# Interface edits in a minibinder against diguanylate cyclase

The target is a diguanylate cyclase, an enzyme that makes the bacterial messenger cyclic di-GMP. The site on this sequence, which may represent a single domain, spans a loop near the N terminus and neighbouring helices and strands.

Target sequence: MPRDIDALTQLYTAAYIEEDLADEMSRARRFGRDLGLLLLEPIIPDTLRLDMNYPVLKRLAQTCRHCTRQVDDGVRLANQILLVLPETSAEGIETIAGKIANSFEECTFTHSNTGQTFVGRFHDARVVFPNEIEDAHQLVDMLKAQLNQSKNASKG

Starting binder, 69 residues: NEELREEFEAMLEDLVFYGWAFERYENGGDDDEFLPYRFTDEEVREYMSEENMRRFFRQFREALERLLQ

Structure prediction before any mutation:
């Protein structure tokens, strides 16, 4: 299974969505099992994004890896992480998201040039695969839309 | 559109971060005070391995080609 691995995070690349996610969706539908999806985006002070985006994303990826099962897959999508969680209900997603949040909040990041610090936090979106969605990209787009709504609500 | 811009910015940030890793590798830590991120020796060795360098630049090229379509 020579899936491509992102050089910086060691998560799967976005190529996962087209073939591997579609296979997980098909398997979940065929066997009537839940497929959990969790999309995470780190919160980084706007003035520090250019300098700190990757170090923070890398640490979140490491945290995700420690908090998930061997059967779970992590995928890097630009500045986001998608977790694909076979046989995982809405309650299971909530538990995993909470575990990641608790562990990531223990991380303090320091921007060396300014001395500014911030704590590891993220926005997230959670979905149990709805059977009516046929296309993997459509499913990911739904998650991205939910994430954006969460981000906008936190600003207001 | 906004999705393309976000992908492009992520590619640039990856390239910048990889450049910091290279600088750290070249200088052996002497100039860490000028970098916004403090690398461990293990991280630098991993990033600057031939295998990882080939993977990074292949993935960067592929991402750029997608954006140009």
């Amino acid at each position: 299974m020579p899936r491509d691995i992102d050089a910086l995070t060691q998560l799967y690349t976005a190529a996962y969505i087209e073939e591997d996610l579609a296979d997980e969706m098909s398997r979940a539908r065929r066997f009537g099992r839940d497929l959990g999806l969790l999309l995470l985006e780190p919160i980084i002070p706007d003035t520090l994004r250019l300098d700190m985006n990757y170090p923070v994303l890398k640490r979140l990826a490491q945290t995700c890896r420690h908090c998930t099962r061997q059967v779970d897959d992590g995928v890097r999508l630009a500045n986001q992480i998608l977790l694909v969680l076979p046989e995982t209900s809405a309650e299971g997603i909530e538990t995993i998201a909470g575990k990641i949040a608790n562990s990531f909040e223990e991380c303090t990041f320091t921007h060396s040039n300014t001395g500014q610090t911030f704590v590891g936090r993220f926005h997230d979106a959670r979905v149990v695969f709805p059977n009516e969605i046929e296309d993997a990209h459509q499913l990911v787009d739904m998650l991205k839309a939910q994430l954006n709504q969460s981000k906008n609500a936190s600003k207001g | 559109n906004e999705e393309l811009r976000e992908e492009f910015e992520a590619m640039l940030e990856d390239l910048v971060f990889y450049g910091w890793a290279f600088e750290r590798y070249e200088n052996g830590g002497d100039d860490d005070e000028f970098l916004p991120y403090r690398f461990t020796d293990e991280e630098v060795r991993e990033y600057m391995s031939e295998e990882n360098m080939r993977r990074f630049f292949r993935q960067f090229r592929e991402a750029l080609e997608r954006l140009l379509q």

Initially, binder helix 1 lies against target Leu8, Tyr54, Pro55 and Ala78 and forms salt bridges with target Arg76 and Lys144. Helix 2 meets target Leu8 and Lys58, while helix 3 follows the target loop from Asp4 to Leu8.

All structures and binding outcomes here are computed, and none has been checked by experiment. Each step edits the current lead, the best binder so far, and is compared with it.

## Step 1: p.Glu7Phe

Binder Glu7, in helix 1, only grazes target Ala78. Against the target, the p.Glu7Phe variant is predicted to perform worse than the current lead and is dropped. It has no reliable pose, possibly because the ring is too bulky for this spot.

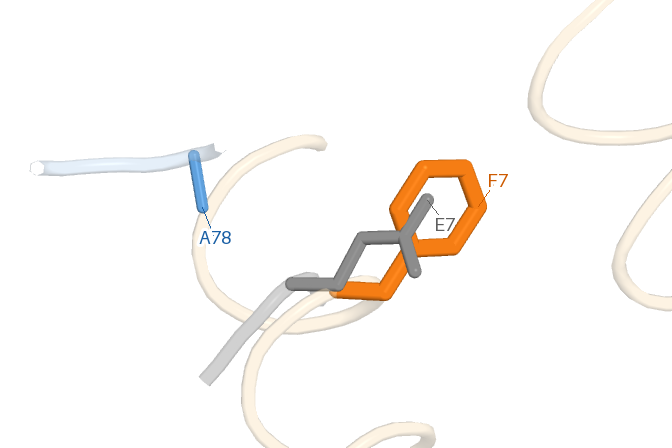
Binder p.Glu7Phe beside target Ala78, with the old side chain in gray, the new one in orange and the target in blue. In every panel, a dashed line is a polar contact in that particular model; the description keeps to bonds found in a majority of the models.

## Step 2: p.Glu43Thr

Binder Glu43, in helix 2, makes no persistent target contact. With p.Glu43Thr, the binder is expected to bind less tightly, so glutamate stays. The variant cannot be placed with confidence. Contacts do not explain the loss, although threonine removes a charge and suits helices less well.

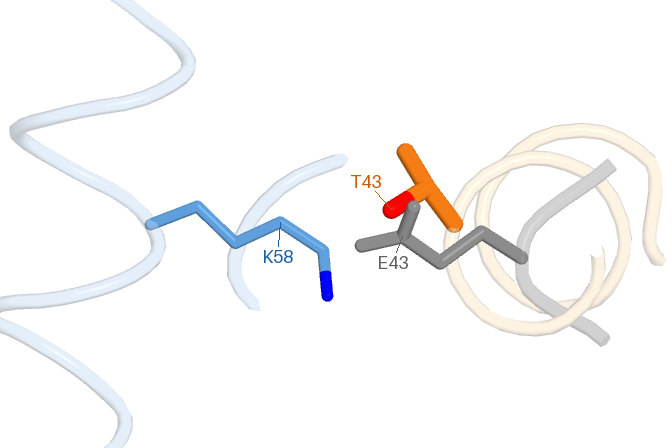
Binder p.Glu43Thr overlaid on the earlier pose, with target Lys58.

## Step 3: p.Phe56Met

Binder Phe56, in helix 3, rests against target Ala7 and Leu8. Applied to this binder, p.Phe56Met is predicted to be detrimental to binding and is not kept. No convincing complex emerges. Flexible methionine may support the target loop less well than a rigid ring.

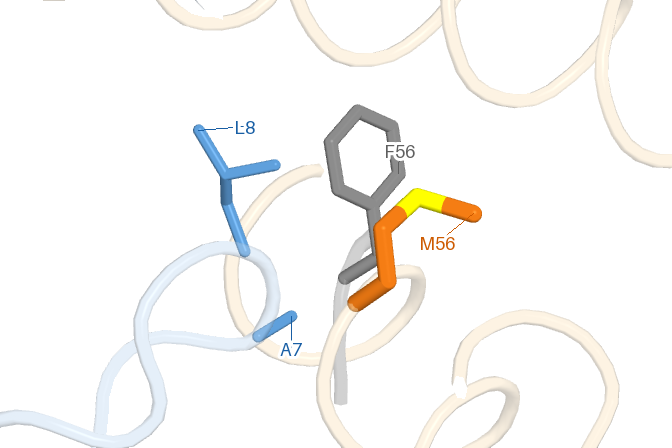
Binder p.Phe56Met with target Ala7 and Leu8.

## Step 4: p.Arg58Pro

Binder Arg58, in helix 3, forms a salt bridge with target Asp4. With p.Arg58Pro, predicted binding goes down, and the current lead stands. The variant's placement is uncertain. Proline cannot pair with the acid and probably also distorts the helix.

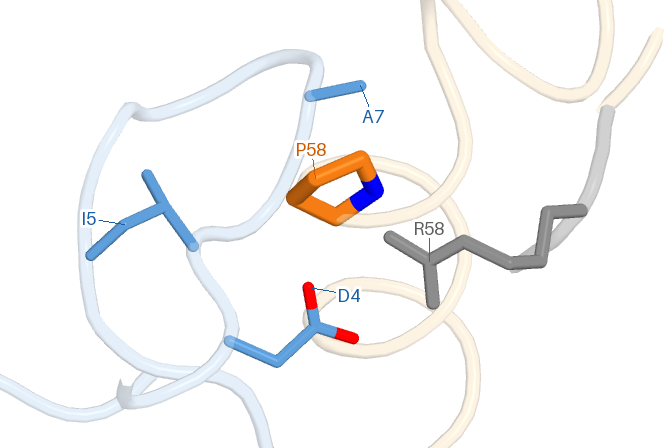
Binder p.Arg58Pro overlaid on the earlier pose, with target Asp4, Ile5 and Ala7.

## Step 5: p.Phe56Leu

Leucine replaces binder Phe56, the ring against target Ala7 and Leu8. The computed consequence is weakened binding, and phenylalanine remains. Again there is no dependable pose. Since both leucine and methionine fall short, the position seems to need aromatic shape or size as well as hydrophobicity.

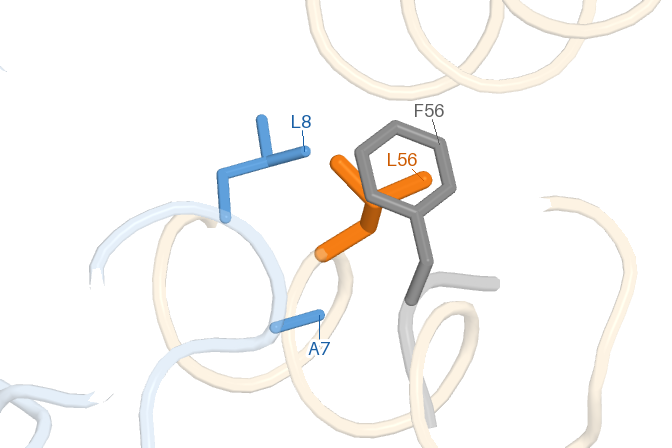
Binder p.Phe56Leu overlaid on the earlier pose, with target Ala7 and Leu8.

## Step 6: p.Glu3Phe

Binder Glu3, early in helix 1, pairs with target Lys144 but also lies near the like charge of target Asp141. The p.Glu3Phe variant is predicted to perform far better than the current lead and replaces it.

The new ring settles against target Ala14 and His137. Binder Glu6 takes up the bridge to target Lys144, and binder Glu7 gains packing with target Ala14 and Leu77, while binder Phe56 loses touch with target Ala7. The gain probably comes from covering a nonpolar patch and relieving repulsion while the lysine still finds a partner.

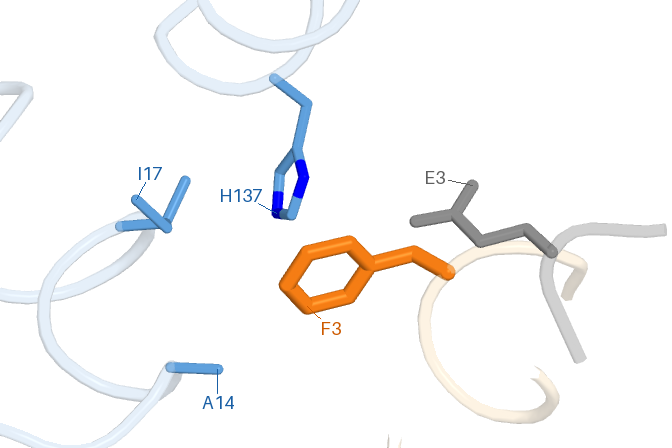
Binder p.Glu3Phe with target Ala14, Ile17 and His137, the old binder overlaid on the new pose.

## Step 7: p.Phe17Val, p.Leu35Ile and p.Tyr47Val

Binder Phe17, in helix 1, lies against target Tyr54 and Pro55. Binder Leu35, in a loop, brushes target Ser112 and Asn113, and binder Tyr47, in helix 2, contacts target Leu8 and Lys58. With valine, isoleucine and valine in their respective places, the binder is expected to bind more tightly, and all three edits carry forward.

Binder Val17 meets target Leu8 and Tyr54, binder Ile35 stays peripheral, and binder Val47 retains target Leu8. Binder Phe3 adds target Ile17 and Lys144, and binder Glu13 reaches target Leu50. Contacts from binder Glu46 to target Lys58 and binder Arg55 to target Ala7 disappear. Smaller side chains may let helix 1 seat more closely, but no single edit can be credited.

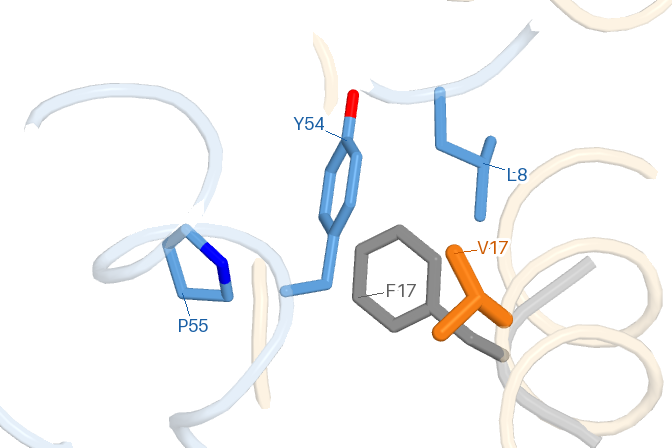
Binder p.Phe17Val with target Leu8, Tyr54 and Pro55.

## Step 8: p.Glu7Asp

Binder Glu7 now fits against target Ala14, Leu77 and Ala78 and hydrogen-bonds to the backbone of the last. Here p.Glu7Asp is predicted to be strongly detrimental to binding and is discarded.

Aspartate holds no lasting contact. Binder Phe3 also loses target Ile17 and Lys144, and binder Glu46 loses its hydrogen bond to target Gln10. As the charge is unchanged, reach is the likely issue: glutamate combines length with a polar tip, which neither aspartate nor phenylalanine does.

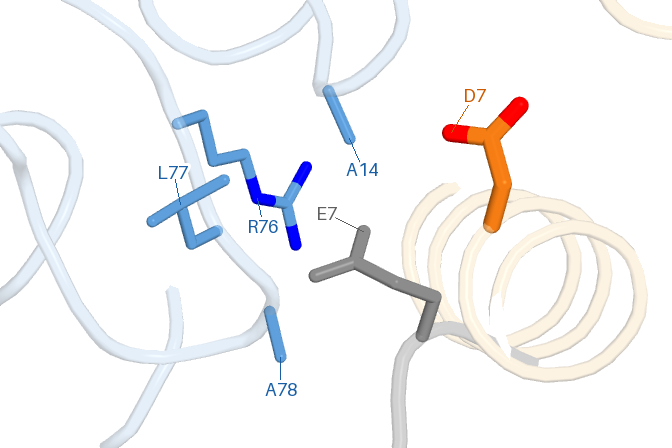
Binder p.Glu7Asp with target Ala14, Arg76, Leu77 and Ala78.

## Step 9: p.Glu46Tyr

Binder Glu46, in helix 2, hydrogen-bonds to target Gln10. With p.Glu46Tyr, modelled binding goes down sharply, and the edit is dropped. No reliable pose is found. The bulky, neutral ring may be unable to reproduce the carboxylate's interaction.

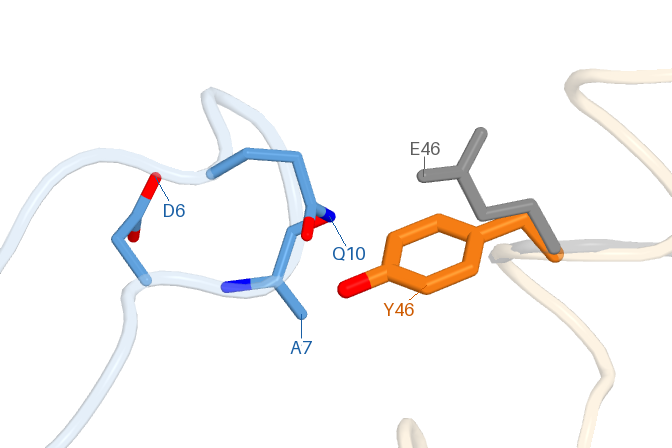
Binder p.Glu46Tyr overlaid on the earlier pose, with target Asp6, Ala7 and Gln10.

## Step 10: p.Glu43Gln

In the current lead, binder Glu43 leans on target Lys58 and forms a salt bridge with it. The predicted consequence of p.Glu43Gln is greatly weakened binding, so glutamate is retained. The complex becomes ill-defined. Glutamine is similar in size but neutral, which suggests that the charge matters.

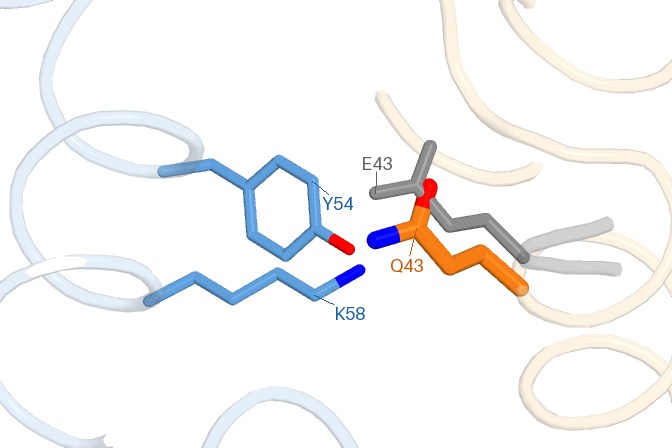
Binder p.Glu43Gln overlaid on the earlier pose, with target Tyr54 and Lys58.

## Step 11: p.Trp20Phe

Binder Trp20, in helix 1, rests on target Asp51. The p.Trp20Phe variant is predicted to perform worse than the current lead and is set aside.

Phenylalanine makes no stable contact, probably because the smaller ring lacks the reach. Binder Phe3 also slips from target Ile17 and Lys144. New links from binder Glu46 to target Lys58 and binder Asn52 to the backbone of target Ala7 apparently do not compensate.

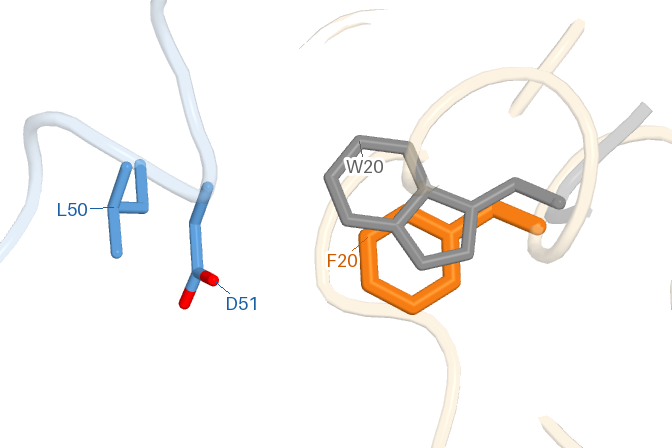
Binder p.Trp20Phe with target Leu50 and Asp51.

## Step 12: p.Val47Leu

Binder Val47, in helix 2, touches target Leu8. With p.Val47Leu, the binder is expected to bind more tightly and becomes the current lead.

Leucine covers target Ala7 as well as Leu8. Binder Glu43 gains a hydrogen bond to target Tyr54, while binder Asn52 gives up its packing with target Ala7. Leucine plausibly helps by reaching further than valine without tyrosine's bulk, and by suiting a helix better.

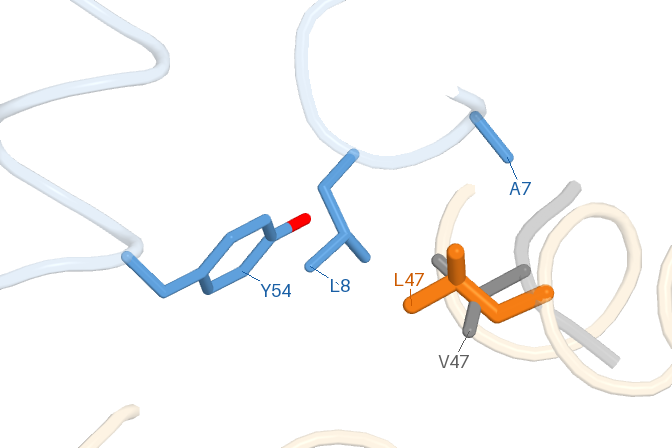
Binder p.Val47Leu with target Ala7, Leu8 and Tyr54.

## Step 13: p.Glu6Arg, p.Trp20Arg and p.Glu62Arg

Binder Glu6 pairs with target Lys144, binder Trp20 contacts target Asp51, and binder Glu62, in helix 3, has no regular target partner. Arginine at all three positions is predicted to be highly detrimental to binding, and none is kept.

The variant has no trustworthy pose. Repulsion from target Lys144 and loss of the indole's packing are plausible causes, but they cannot be separated.

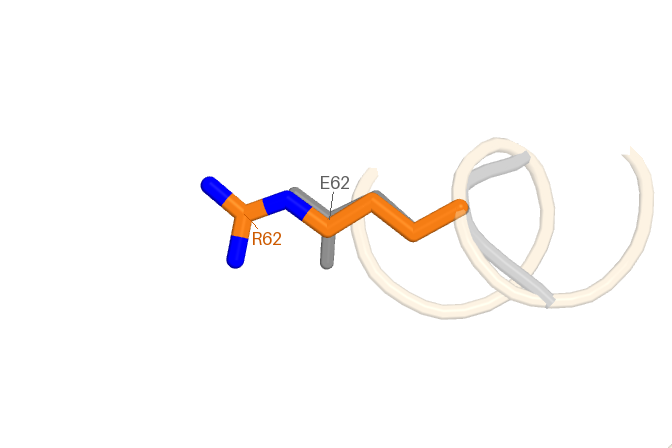
Binder p.Glu62Arg overlaid on the earlier pose, with no target residue near enough to draw.

## Step 14: p.Glu9Arg

Binder Glu9, in helix 1, has no sustained contact with the target. With p.Glu9Arg, predicted binding falls steeply, and the current lead is unchanged. The variant cannot be reliably positioned. Direct contacts offer no explanation, though a positive charge near target Arg49 could be unfavourable.

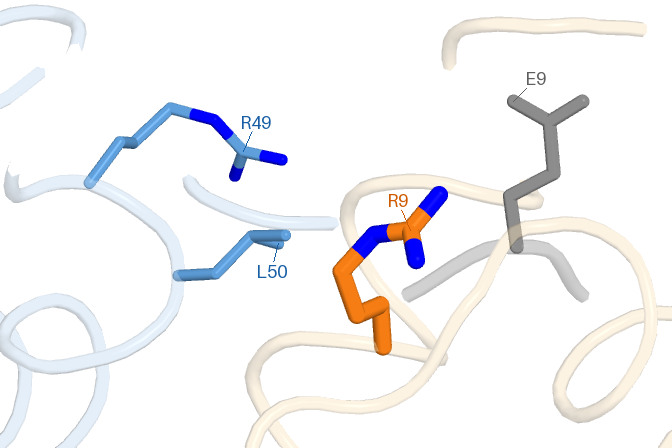
Binder p.Glu9Arg overlaid on the earlier pose, with target Arg49 and Leu50.

## Step 15: p.Phe39Leu

Binder Phe39, in the loop before helix 2, sits against target Tyr54. The modelled consequence of p.Phe39Leu is weakened binding, so the ring stays. Leucine still touches that tyrosine, and binder Pro36 gains a backbone hydrogen bond with target Ser112. The contacts alone do not account for the decline, but an aromatic partner may fit the tyrosine better.

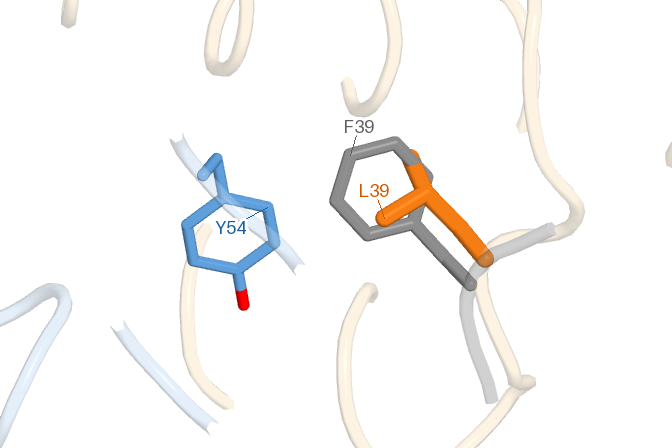
Binder p.Phe39Leu with target Tyr54.

## Step 16: p.Val44Ala, p.Gln59Asn and p.Glu62Arg

Binder Gln59, in helix 3, lies against target Asp4 and hydrogen-bonds to it and to the backbone of target Ile5. Binder Val44, in helix 2, and Glu62 make no consistent target contact. The variant with Ala44, Asn59 and Arg62 is predicted to perform worse than the current lead and is not adopted.

Asparagine keeps only the backbone bond, while arginine bridges to target Asp4. Binder Pro36 and Asn52 gain contacts, but binder Phe3 loses target Lys144 and binder Glu13 loses target Asn79. The shorter amide may contribute, although its effect is not isolated.

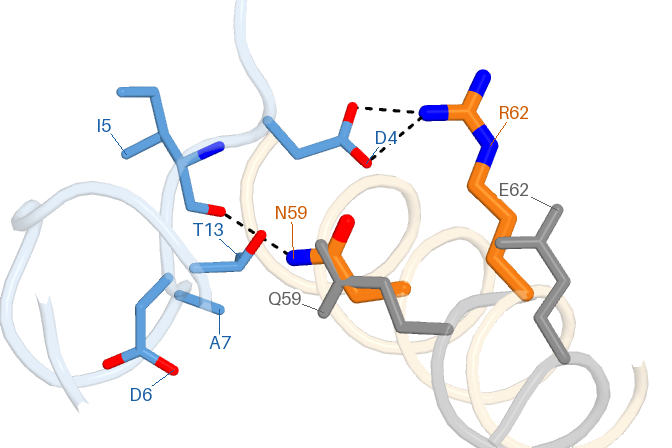
Binder p.Gln59Asn and p.Glu62Arg with target Asp4, Ile5, Asp6, Ala7 and Thr13.

## Step 17: p.Glu6Arg, p.Asp31Pro and p.Glu43Asp

Binder Glu6 bridges to target Lys144, binder Asp31 is a loop residue without a steady target partner, and binder Glu43 engages target Tyr54 and Lys58. With arginine, proline and aspartate respectively, the binder is expected to bind less tightly, and the edits are dropped.

Arginine merely skims target Ala78 and Asn79, proline remains unengaged, and aspartate keeps the salt bridge but loses the hydrogen bond to target Tyr54. Binder Pro36 and Glu46 gain contacts, while binder Phe3, Glu13 and Trp20 lose some. The broken pairing with target Lys144 and the shorter acid could each play a part.

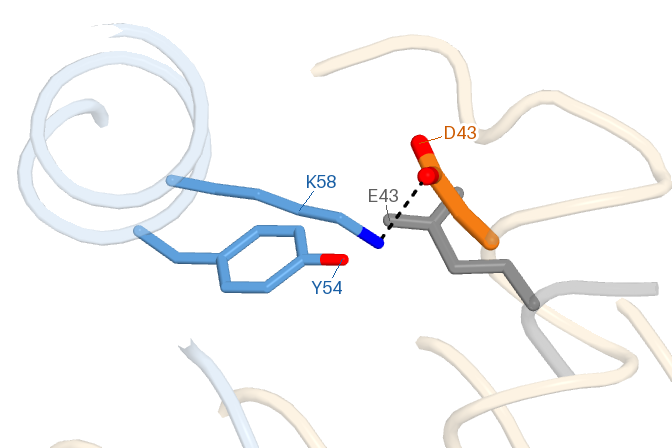
Binder p.Glu43Asp with target Tyr54 and Lys58.

## Step 18: p.Phe3Glu, p.Val17Phe and p.Leu64Ile

Binder Phe3 nestles among target Ala14, Ile17, Leu77, His137 and Lys144. Binder Val17 touches target Tyr54, and binder Leu64, in helix 3, has no lasting target contact. Restoring binder Glu3 and Phe17 alongside p.Leu64Ile is predicted to be severely detrimental to binding, and the current lead stands.

The pose shifts. Binder Phe17 meets target Asp51, Tyr54 and Pro55, but binder Glu3 and Ile64 hold no contact. Binder Glu13, Pro36 and Tyr37 gain interactions, whereas binder Glu6 loses its salt bridge and Glu7 some of its packing. Together, the edits appear to loosen the start of helix 1.

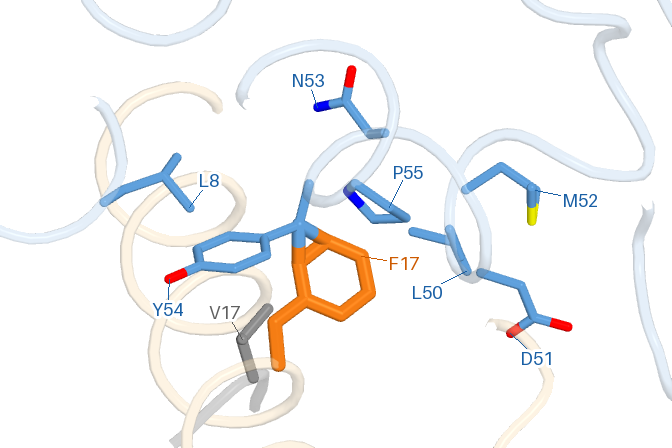
Binder p.Val17Phe with target Leu8 and the target stretch from Leu50 to Pro55.

## Step 19: p.Phe3Glu

Glutamate replaces binder Phe3 in the same patch, around target Ala14 and Ile17, with no accompanying edit. Predicted binding goes down, and phenylalanine is kept.

Glutamate hydrogen-bonds to target His137 but does not replace the ring's packing, the likely cause of the loss. Binder Pro36 gains a backbone bond with target Ser112, and binder Arg66 loses a salt bridge with target Glu18. The milder decline than in step 18 suggests that the other edits there add to the cost.

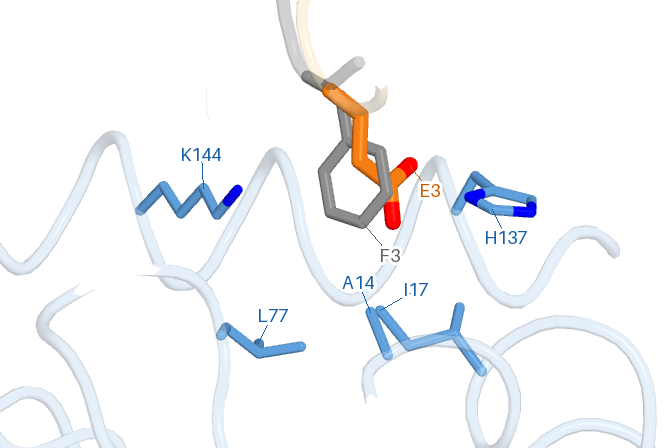
Binder p.Phe3Glu with target Ala14, Ile17, Leu77, His137 and Lys144.

## The resulting binder

The best design overall is the one from step 12. Relative to the start, it carries p.Glu3Phe, p.Phe17Val, p.Leu35Ile and p.Tyr47Leu. It is predicted to bind far better, with a confidently modelled interface.

Final binder: NEFLREEFEAMLEDLVVYGWAFERYENGGDDDEFIPYRFTDEEVRELMSEENMRRFFRQFREALERLLQ

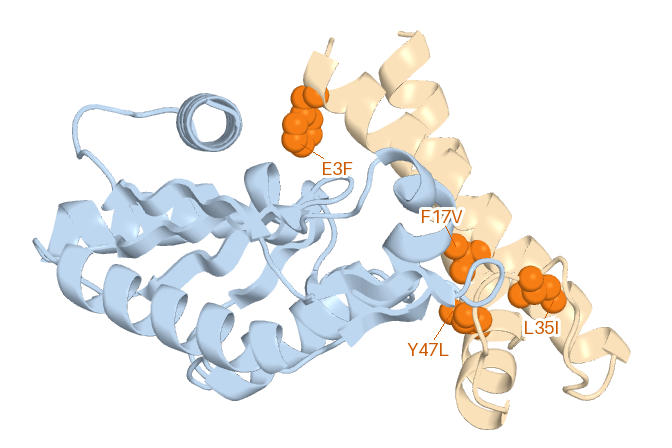
The whole final complex, with the target in pale blue, the binder in pale orange and side chains that differ from the start as orange spheres.

## What the predictions favour

The predictions most clearly favour phenylalanine over glutamate at binder position 3, where the ring covers the target patch around Ala14, Ile17 and Leu77. Leucine at binder position 47 suits target Ala7 and Leu8. Binder Val17 and Ile35 are supported only as part of a combined change. Binder Trp20, Phe39 and, in the starting design, Phe56 each do better than smaller hydrophobic replacements.

Around this packing, they favour long acidic side chains on the binder: Glu6 for target Lys144, Glu7 for the backbone of target Ala78, Glu43 for target Tyr54 and Lys58, and Glu46, which bonds to target Gln10 in an intermediate design. Binder Arg58 and Gln59 hold target Asp4. The evidence for binder Glu6 and Gln59 comes only from combined edits, and the salt bridges from binder Glu13, Asp14 and Arg66 to target Arg49, Arg76 and Glu18 are not tested directly.

The predictions argue against shortening or neutralising the contacting glutamates, placing proline in helix 3, and introducing arginine at the helix 1 positions tried, even where the original residue makes no steady contact with the target.